The target was a bacterial aldehyde-activating protein, with the sequence: MKVQGGCHCGLVRFEAEVGDEPVQILDCNCLICAMTGYLHLIIPDTRFRLLEGQKDTTTYRFGSGKARHIFCSQCGIKSFYRPRSHPDGISISLRCVDDWQDLKINITSFEGRDWGKGENVPGV

The starting design was a 91-residue helical minibinder: VSERERIRRRYYALYMGLYYEMKKRVKNPKSIKEMEEFKRLIYEVVEKGLSPYELVKLFWRIAKRNGLEDLREKRSEYRRRIAKLDQLLNR

Modelled complex:
């Protein structure tokens, strides 16, 4: 199934091939995911295409620097990013997918705080 | 005419420029109502402060349906110009 999405102001837009419904969503409790209200739709890198916004993003790294948190430089929305947990993957923010409320989804909680590679402030 | 209104008129003119470029090339009858809605949303965004997100979503729907994806570059340029004008409004 093909979806589109992006940031609030429209400078960042993407297209993605997602799996069959119900779409599998991870609700990660690590600090940066919690602070951004981020619900993960993770796909292989090869199924993601950035349509616009190559020059309109700011990248944030911390800790090991392996995760690349990618925000629209104008409106600050993180509509997708490159997670450390999936080096070959892209995480899409569910709520940044066009018409995401019409999607059949299955949400699984994930203990990102305890995943063991310190991308967050200590979760204990 | 106030400085805020002058900037708002520039804002509207940029979005309407994109609308007219699209209108020249739209052939799919399913897009007739979509083009009317796109024009209406321009007014709502500029005059009433509605989120620009619905314009972007509708732009891509129309563009995909009508083979207008090349206009994305013009839309991005206009959005950057609008962001600069928004900075002037907030000074």
């Amino acid at each position: 199934m093909k979806v589109q999405g992006g940031c609030h102001c429209g400078l960042v837009r993407f297209e993605a091939e997602v799996g069959d419904e119900p779409v599998q969503i991870l609700d990660c409790n690590c600090l940066i995911c919690a602070m951004t209200g981020y619900l993960h739709l993770i796909i292989p890198d090869t199924r993601f295409r950035l349509l616009e916004g190559q020059k309109d993003t700011t990248t944030y790294r911390f800790g090991s620097g392996k995760a690349r948190h990618i925000f629209c430089s104008q409106c600050g929305i993180k509509s997708f990013y490159r997670p450390r947990s999936h080096p070959d993957g892209i995480s899409i923010s569910l709520r940044c997918v066009d018409d995401w409320q019409d999607l059949k989804i299955n949400i699984t909680s994930f203990e990102g705080r305890d995943w063991g590679k310190g991308e967050n402030v200590p979760g204990v | 005419v106030s400085e805020r209104e002058r900037i708002r008129r520039r804002y509207y003119a940029l979005y309407m420029g994109l609308y007219y470029e699209m209108k020249k090339r739209v052939k799919n009858p399913k897009s007739i109502k979509e083009m009317e809605e796109f024009k209406r949303l321009i007014y709502e965004v500029v005059e009433k402060g509605l989120s620009p997100y619905e314009l972007v979503k509708l732009f891509w729907r129309i563009a995909k349906r009508n083979g207008l994806e090349d206009l994305r570059e013009k839309r991005s340029e206009y959005r950057r110009r609008i962001a600069k004008l928004d900075q002037l409004l907030n000074r």

The site combined strands carrying target Arg13, Glu15, Leu51 and Glu52 with loops carrying His8 to Leu11, Asp56, Gln74, Asp98 and Asp99. The binder met this partly hydrophobic, largely acidic surface with helices 3 and 4. All structures and binding outcomes described here were predicted by computation, not measured. Each mutant was built on and compared with the best design so far, termed the template.

## Mutant 1

The Tyr53Phe + Arg61Lys + Arg80Leu mutant looked, in prediction, like a step backward. It could not be placed reliably on the target. Phenylalanine lacks the hydroxyl available to binder Tyr53 for bonding to target Asp98, and leucine cannot reproduce the salt bridge from Arg80 to target Asp56, so lost polar pairing may have contributed.

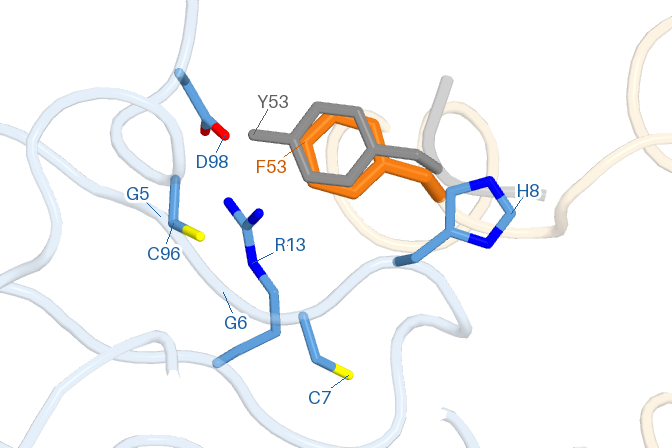
Tyr53Phe, with the old side chain gray, the new one orange and target residues, including His8 and Asp98, blue. Here and below, any dashes link polar atoms that lie close in one sampled model; some don't hold up in repeat predictions, and the text doesn't count them.

## Mutant 2

Judged against the template, the predicted hold of Trp60Tyr + Arg79Met + Ala83Val was firmer. On helix 3, Tyr60 preserved the tryptophan's packing against target Arg13, Leu51 and Glu52, though not its hydrogen bond. On helix 4, Met79 additionally reached target Cys9, and Val83 target Leu11, suggesting better hydrophobic coverage of that loop. This mutant became the template.

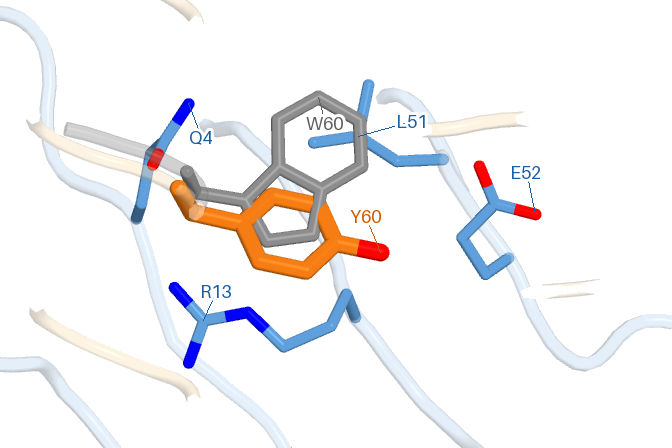
Trp60Tyr beside target Arg13, Leu51 and Glu52.

## Mutant 3

With Lys57Leu + Tyr60Lys + Arg80Asn, the design was expected to be a far poorer binder than the template. No dependable binding mode emerged. The mutations removed the aromatic ring at position 60 and the charges paired with target Asp99 and Asp56, plausibly weakening both helices' attachment.

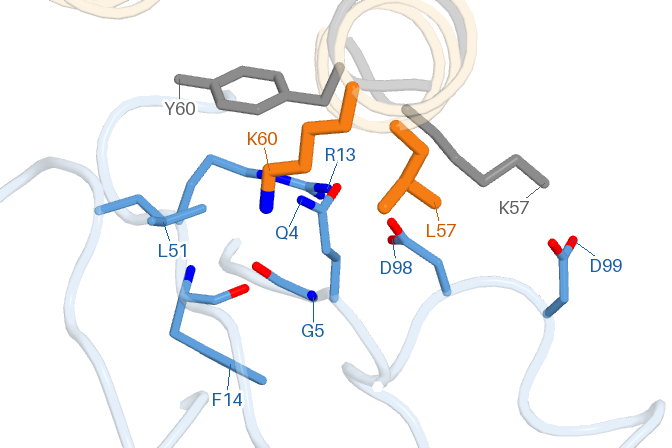
Tyr60Lys and Lys57Leu overlaid on the earlier pose, near target Arg13, Leu51 and Asp99.

## Mutant 4

The affinity of Tyr53Phe + Lys64Gln + Arg80Lys was estimated to be lower than the template's. Phe53 rested against target Cys7 but lost the hydrogen bond to Asp98. Gln64 exchanged a salt bridge with target Glu15 for a hydrogen bond to Gln4, while the shorter Lys80 only grazed target Asp56. Weaker pairing with these acids was a likely cause.

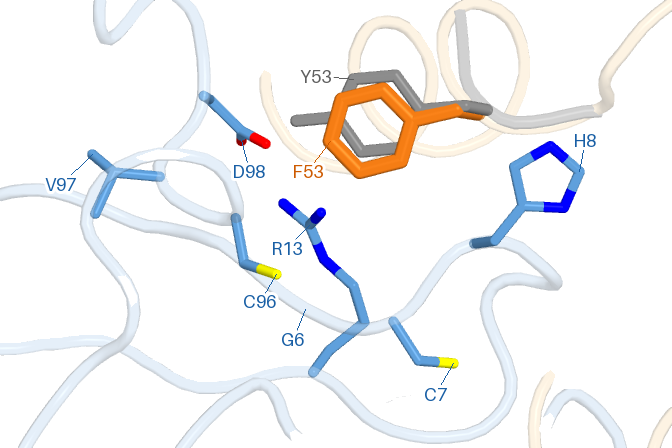
Tyr53Phe near target Cys7, His8 and Asp98.

## Mutant 5

Pro52Gln + Arg61His + Met79Leu appeared to be a setback in the model. Gln52 bonded to the backbone of target Cys9, but His61 traded a salt bridge with target Asp99 for a hydrogen bond to Asp98. Leu79 shifted from target Cys9 toward Gly10, and helix 4 lost packing against target Glu52. The losses may have outweighed the gains.

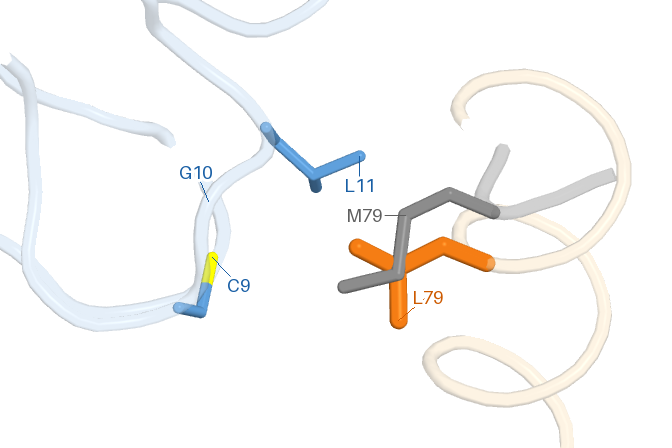
Met79Leu beside target Cys9, Gly10 and Leu11.

## Mutant 6

Relative to the template, Ser51Asn + Met79Arg + Val83Arg had a looser modelled grip. Both arginines formed salt bridges with target Asp56, and Arg79 also with Glu52. However, binder Tyr60 and Arg72 lost contacts with that glutamate, and Asn51 let go of target His8. The added charges seemed to displace existing interactions.

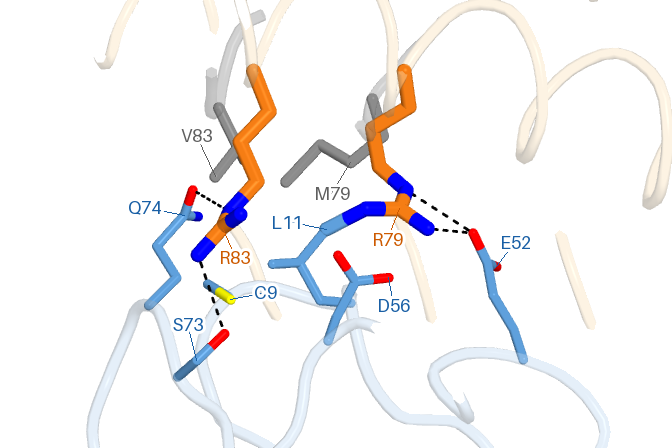
Val83Arg and Met79Arg near target Leu11, Glu52, Asp56 and Gln74.

## Mutant 7

Lys57Arg + Tyr60His + Ser76Trp was predicted to give a poorer binder. The pose changed: His60 left target Arg13, Leu51 and Glu52, and Arg57 found no lasting partner. Whereas Ser76 had bonded to target Glu52, Trp76 lay against target Gly10 and Arg13, perhaps because it was too bulky for the original arrangement.

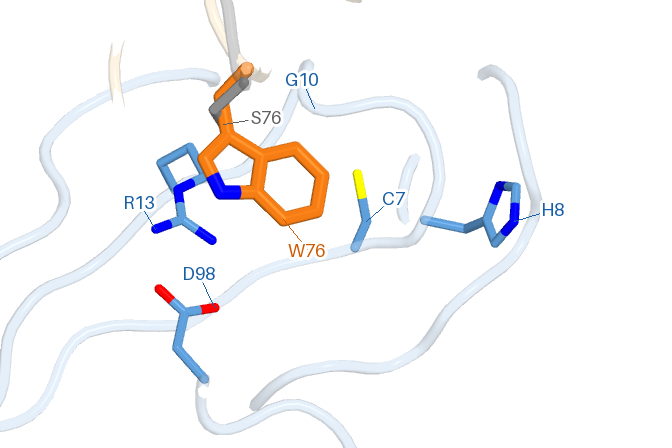
Ser76Trp near target Gly10 and Arg13, with the old binder overlaid on the new pose.

## Mutant 8

The computed affinity of Ser51Gln + Pro52Ser + Arg61His fell far below the template's. Its placement was uncertain. Binder Ser51 and Pro52 had engaged target His8, and Arg61 had paired with target Asp99, a role for which mostly neutral histidine was probably ill suited.

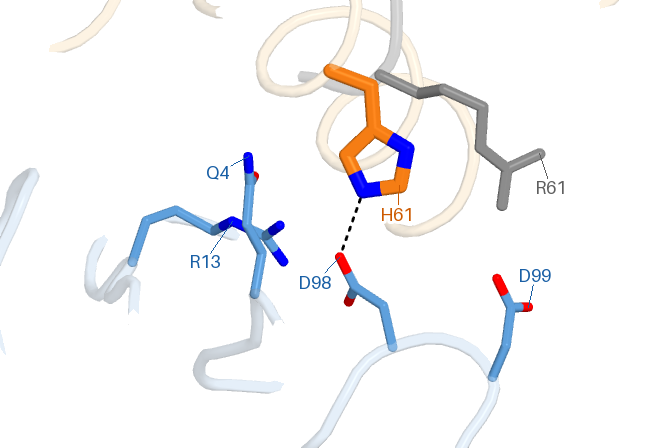
Arg61His near target Asp98 and Asp99.

## Mutant 9

Arg6Glu + Arg72Tyr looked like an improvement in prediction. On helix 4, Arg72 had paired with target Glu52 but sat near the like-charged target Arg49. Tyr72 instead lay against target Leu51 and Glu52, plausibly replacing repulsion with aromatic packing. Glu6, on helix 1, made no lasting target contact, although its effect was not isolated. Both mutations were kept.

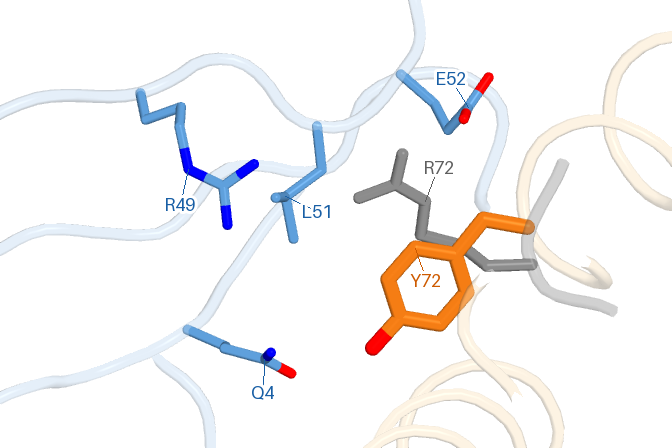
Arg72Tyr beside target Arg49, Leu51 and Glu52.

## Mutant 10

Compared with the template, Pro52Asn + Val56Thr + Lys64Glu was modelled to hold more firmly. Asn52 exchanged packing against target His8 for a hydrogen bond to the Cys9 backbone, and Thr56 reached target Arg13. Glu64 formed a salt bridge with target Lys2 and a hydrogen bond to Gln4, which may have offset its proximity to target Glu15. These helix 3 mutations were carried forward.

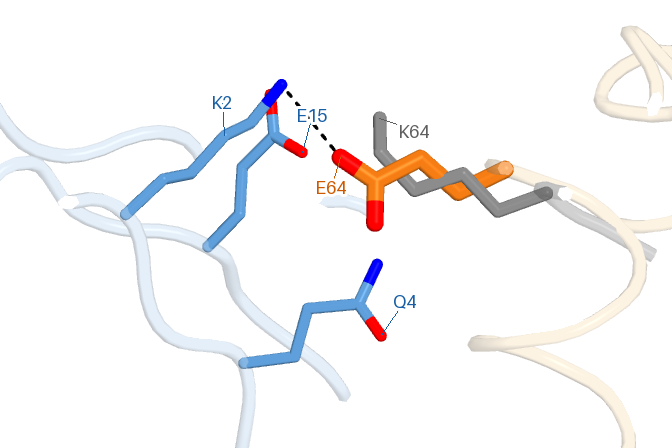
Lys64Glu beside target Lys2, Gln4 and Glu15.

## Mutant 11

With Tyr53Trp + Tyr60Glu, a far poorer binder was expected. Trp53 kept the hydrogen bond to target Asp98. Glu60 paired with target Arg13, but abandoned Leu51 and lay near target Glu52 and Asp98, suggesting a cost in both packing and repulsion. Binder Arg61 also lost its bridge to target Asp99.

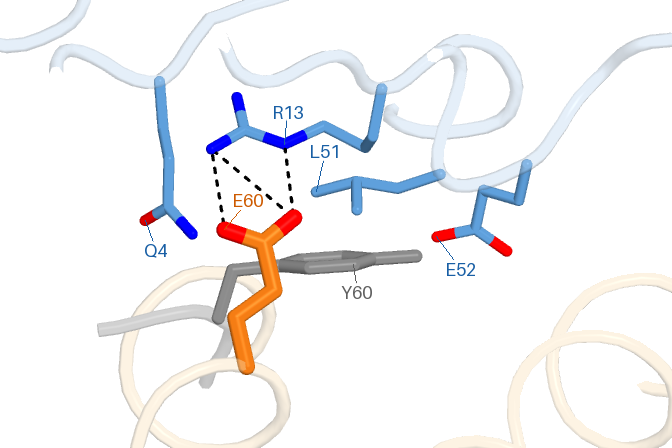
Tyr60Glu near target Arg13, Leu51 and Glu52.

## Mutant 12

Affinity for Lys39Ala + Asp70Ser was estimated to be below the template's. Neither position, on helices 2 and 4 respectively, touched the target consistently. Binder Glu69 gained a salt bridge with target Arg49 while hydrogen bonds to target His8 and Gln4 disappeared, so the effect was presumably indirect.

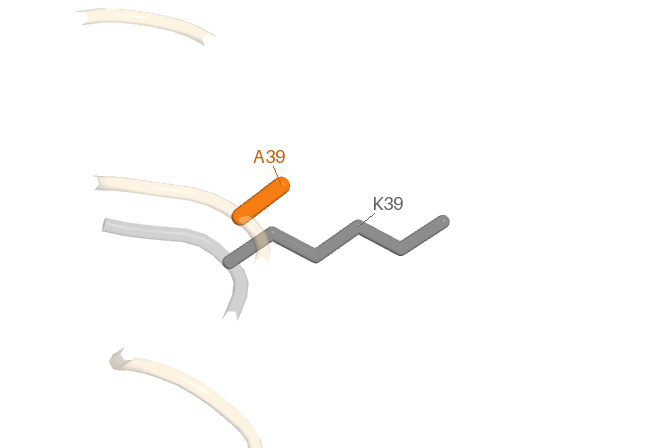
Lys39Ala, with no target residue close enough to draw.

## Mutant 13

Ser51Arg + Arg75Leu + Arg80Asn appeared in the model to be a large step backward. No convincing complex was obtained. In the template, these positions had bonded to target His8, the Gly10 backbone and Asp56, respectively. Leucine's side chain cannot donate a hydrogen bond and asparagine is uncharged, so helix 4 probably lost polar anchorage.

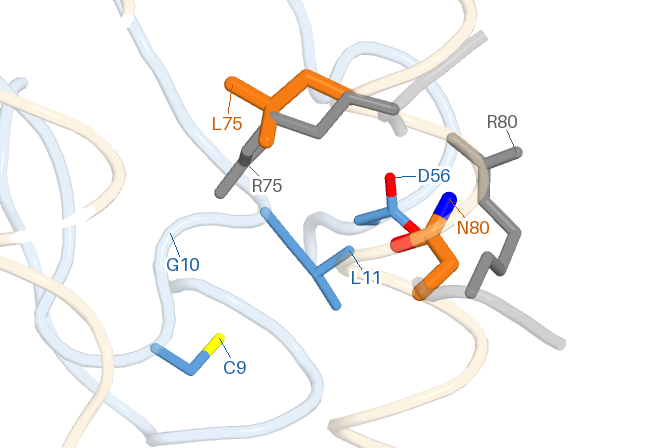
Arg80Asn and Arg75Leu overlaid on the earlier pose, near target Gly10, Leu11 and Asp56.

## Mutant 14

Judged against the template, the computed hold of Arg10Glu + Tyr15Phe was looser. Both helix 1 positions lay outside the interface. Binder Val83 gained target Cys9 and Met79 lost target Leu11, shifts that did not clearly explain the result.

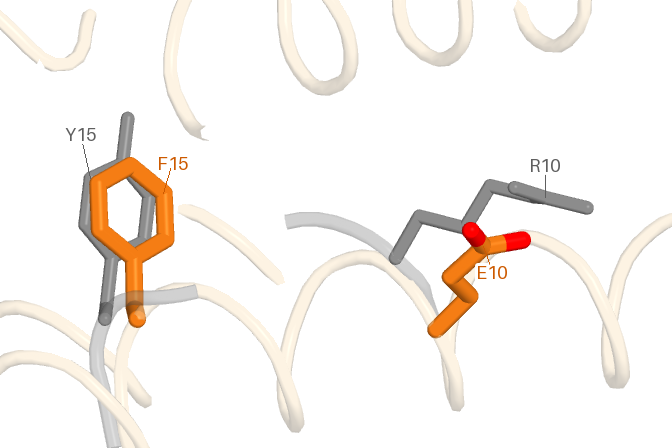
Arg10Glu and Tyr15Phe, with no target residue within drawing range.

## Mutant 15

Tyr11Met + Gly17Lys + Asp86Gln was predicted to give a better binder. None of these residues, on helices 1 and 4, engaged the target steadily. Binder Tyr60 nevertheless gained packing against target Gln4 and Glu52 and a hydrogen bond to the latter, while Ser51 and Arg61 lost their bonds to target His8 and Asp99. The binder may have settled differently, but the cause remained unclear. This mutant became the template.

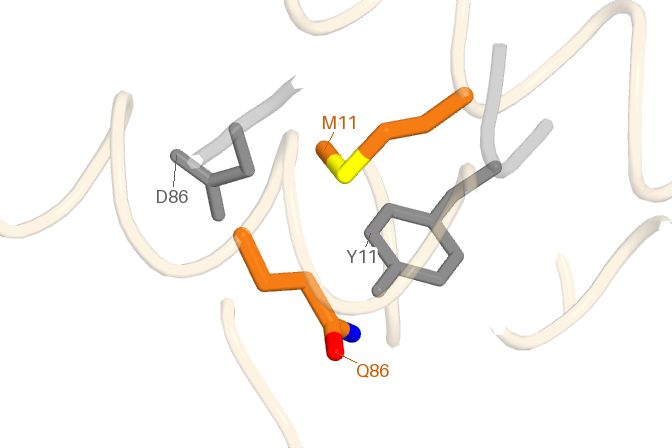
Tyr11Met and Asp86Gln, with no target residue near enough to show.

## Mutant 16

The estimated affinity of Thr56Ser + Lys57Ala + Arg80Lys was far lower than the template's. Lys80 retained the salt bridge with target Asp56, but Ser56 scarcely reached target Arg13 and Ala57 lost the bridge to target Asp99. Binder Tyr72 and Ser76 also lost contacts with target Glu52. Shortening the helix 3 side chains may have unsettled the wider interface.

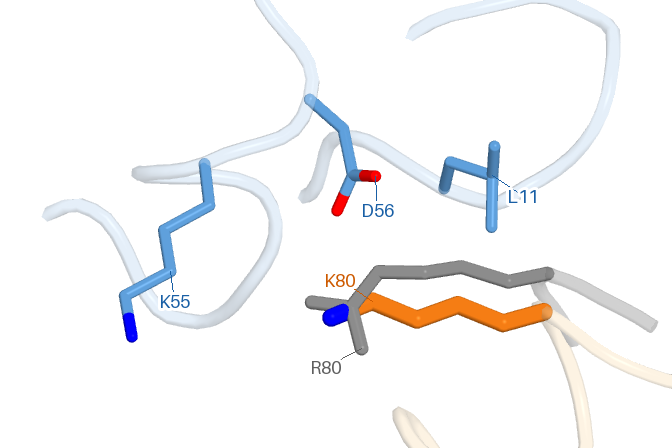
Arg80Lys near target Leu11, Lys55 and Asp56.

## The final design and the preferences of the site

Mutant 15 was the best design overall, with a confidently modelled interface and far better predicted binding than the start. Its sequence was: VSEREEIRRRMYALYMKLYYEMKKRVKNPKSIKEMEEFKRLIYEVVEKGLSNYELTKLFYRIAERNGLEDLYEKRSEYMRRIVKLQQLLNR

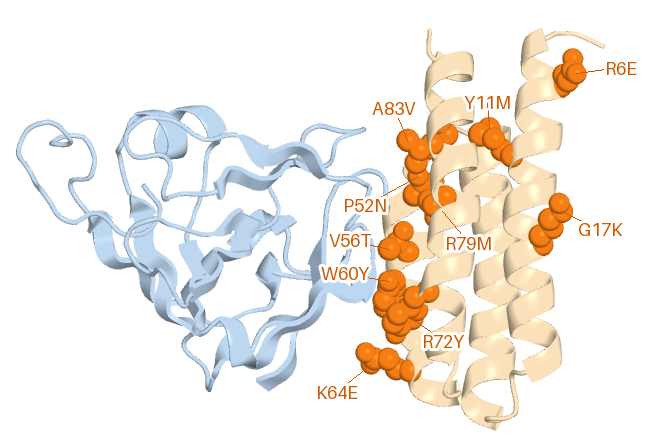
The final complex, with the target pale blue, the binder pale orange and side chains differing from the start as orange spheres.

The predictions favored tyrosines at binder positions 60 and 72, lying over target Leu51 and Glu52. Along helix 3, they favored hydrogen bonds from Asn52 and Tyr53 to the target's loop backbones, Thr56 against target Arg13, a positive Lys57 for target Asp99 and a negative Glu64 for target Lys2. Along helix 4, they favored Arg75 and a small, polar Ser76 at target Glu52, Arg80 at target Asp56, and a hydrophobic Val83 against target Cys9 and Leu11.

Because mutations were always combined, these individual preferences remain inferences. On that basis, the predictions favored avoiding charged residues or histidine at binder position 60, phenylalanine at 53, bulk at 76, paired arginines at 79 and 83, and replacement of Lys57, Arg75 or Arg80.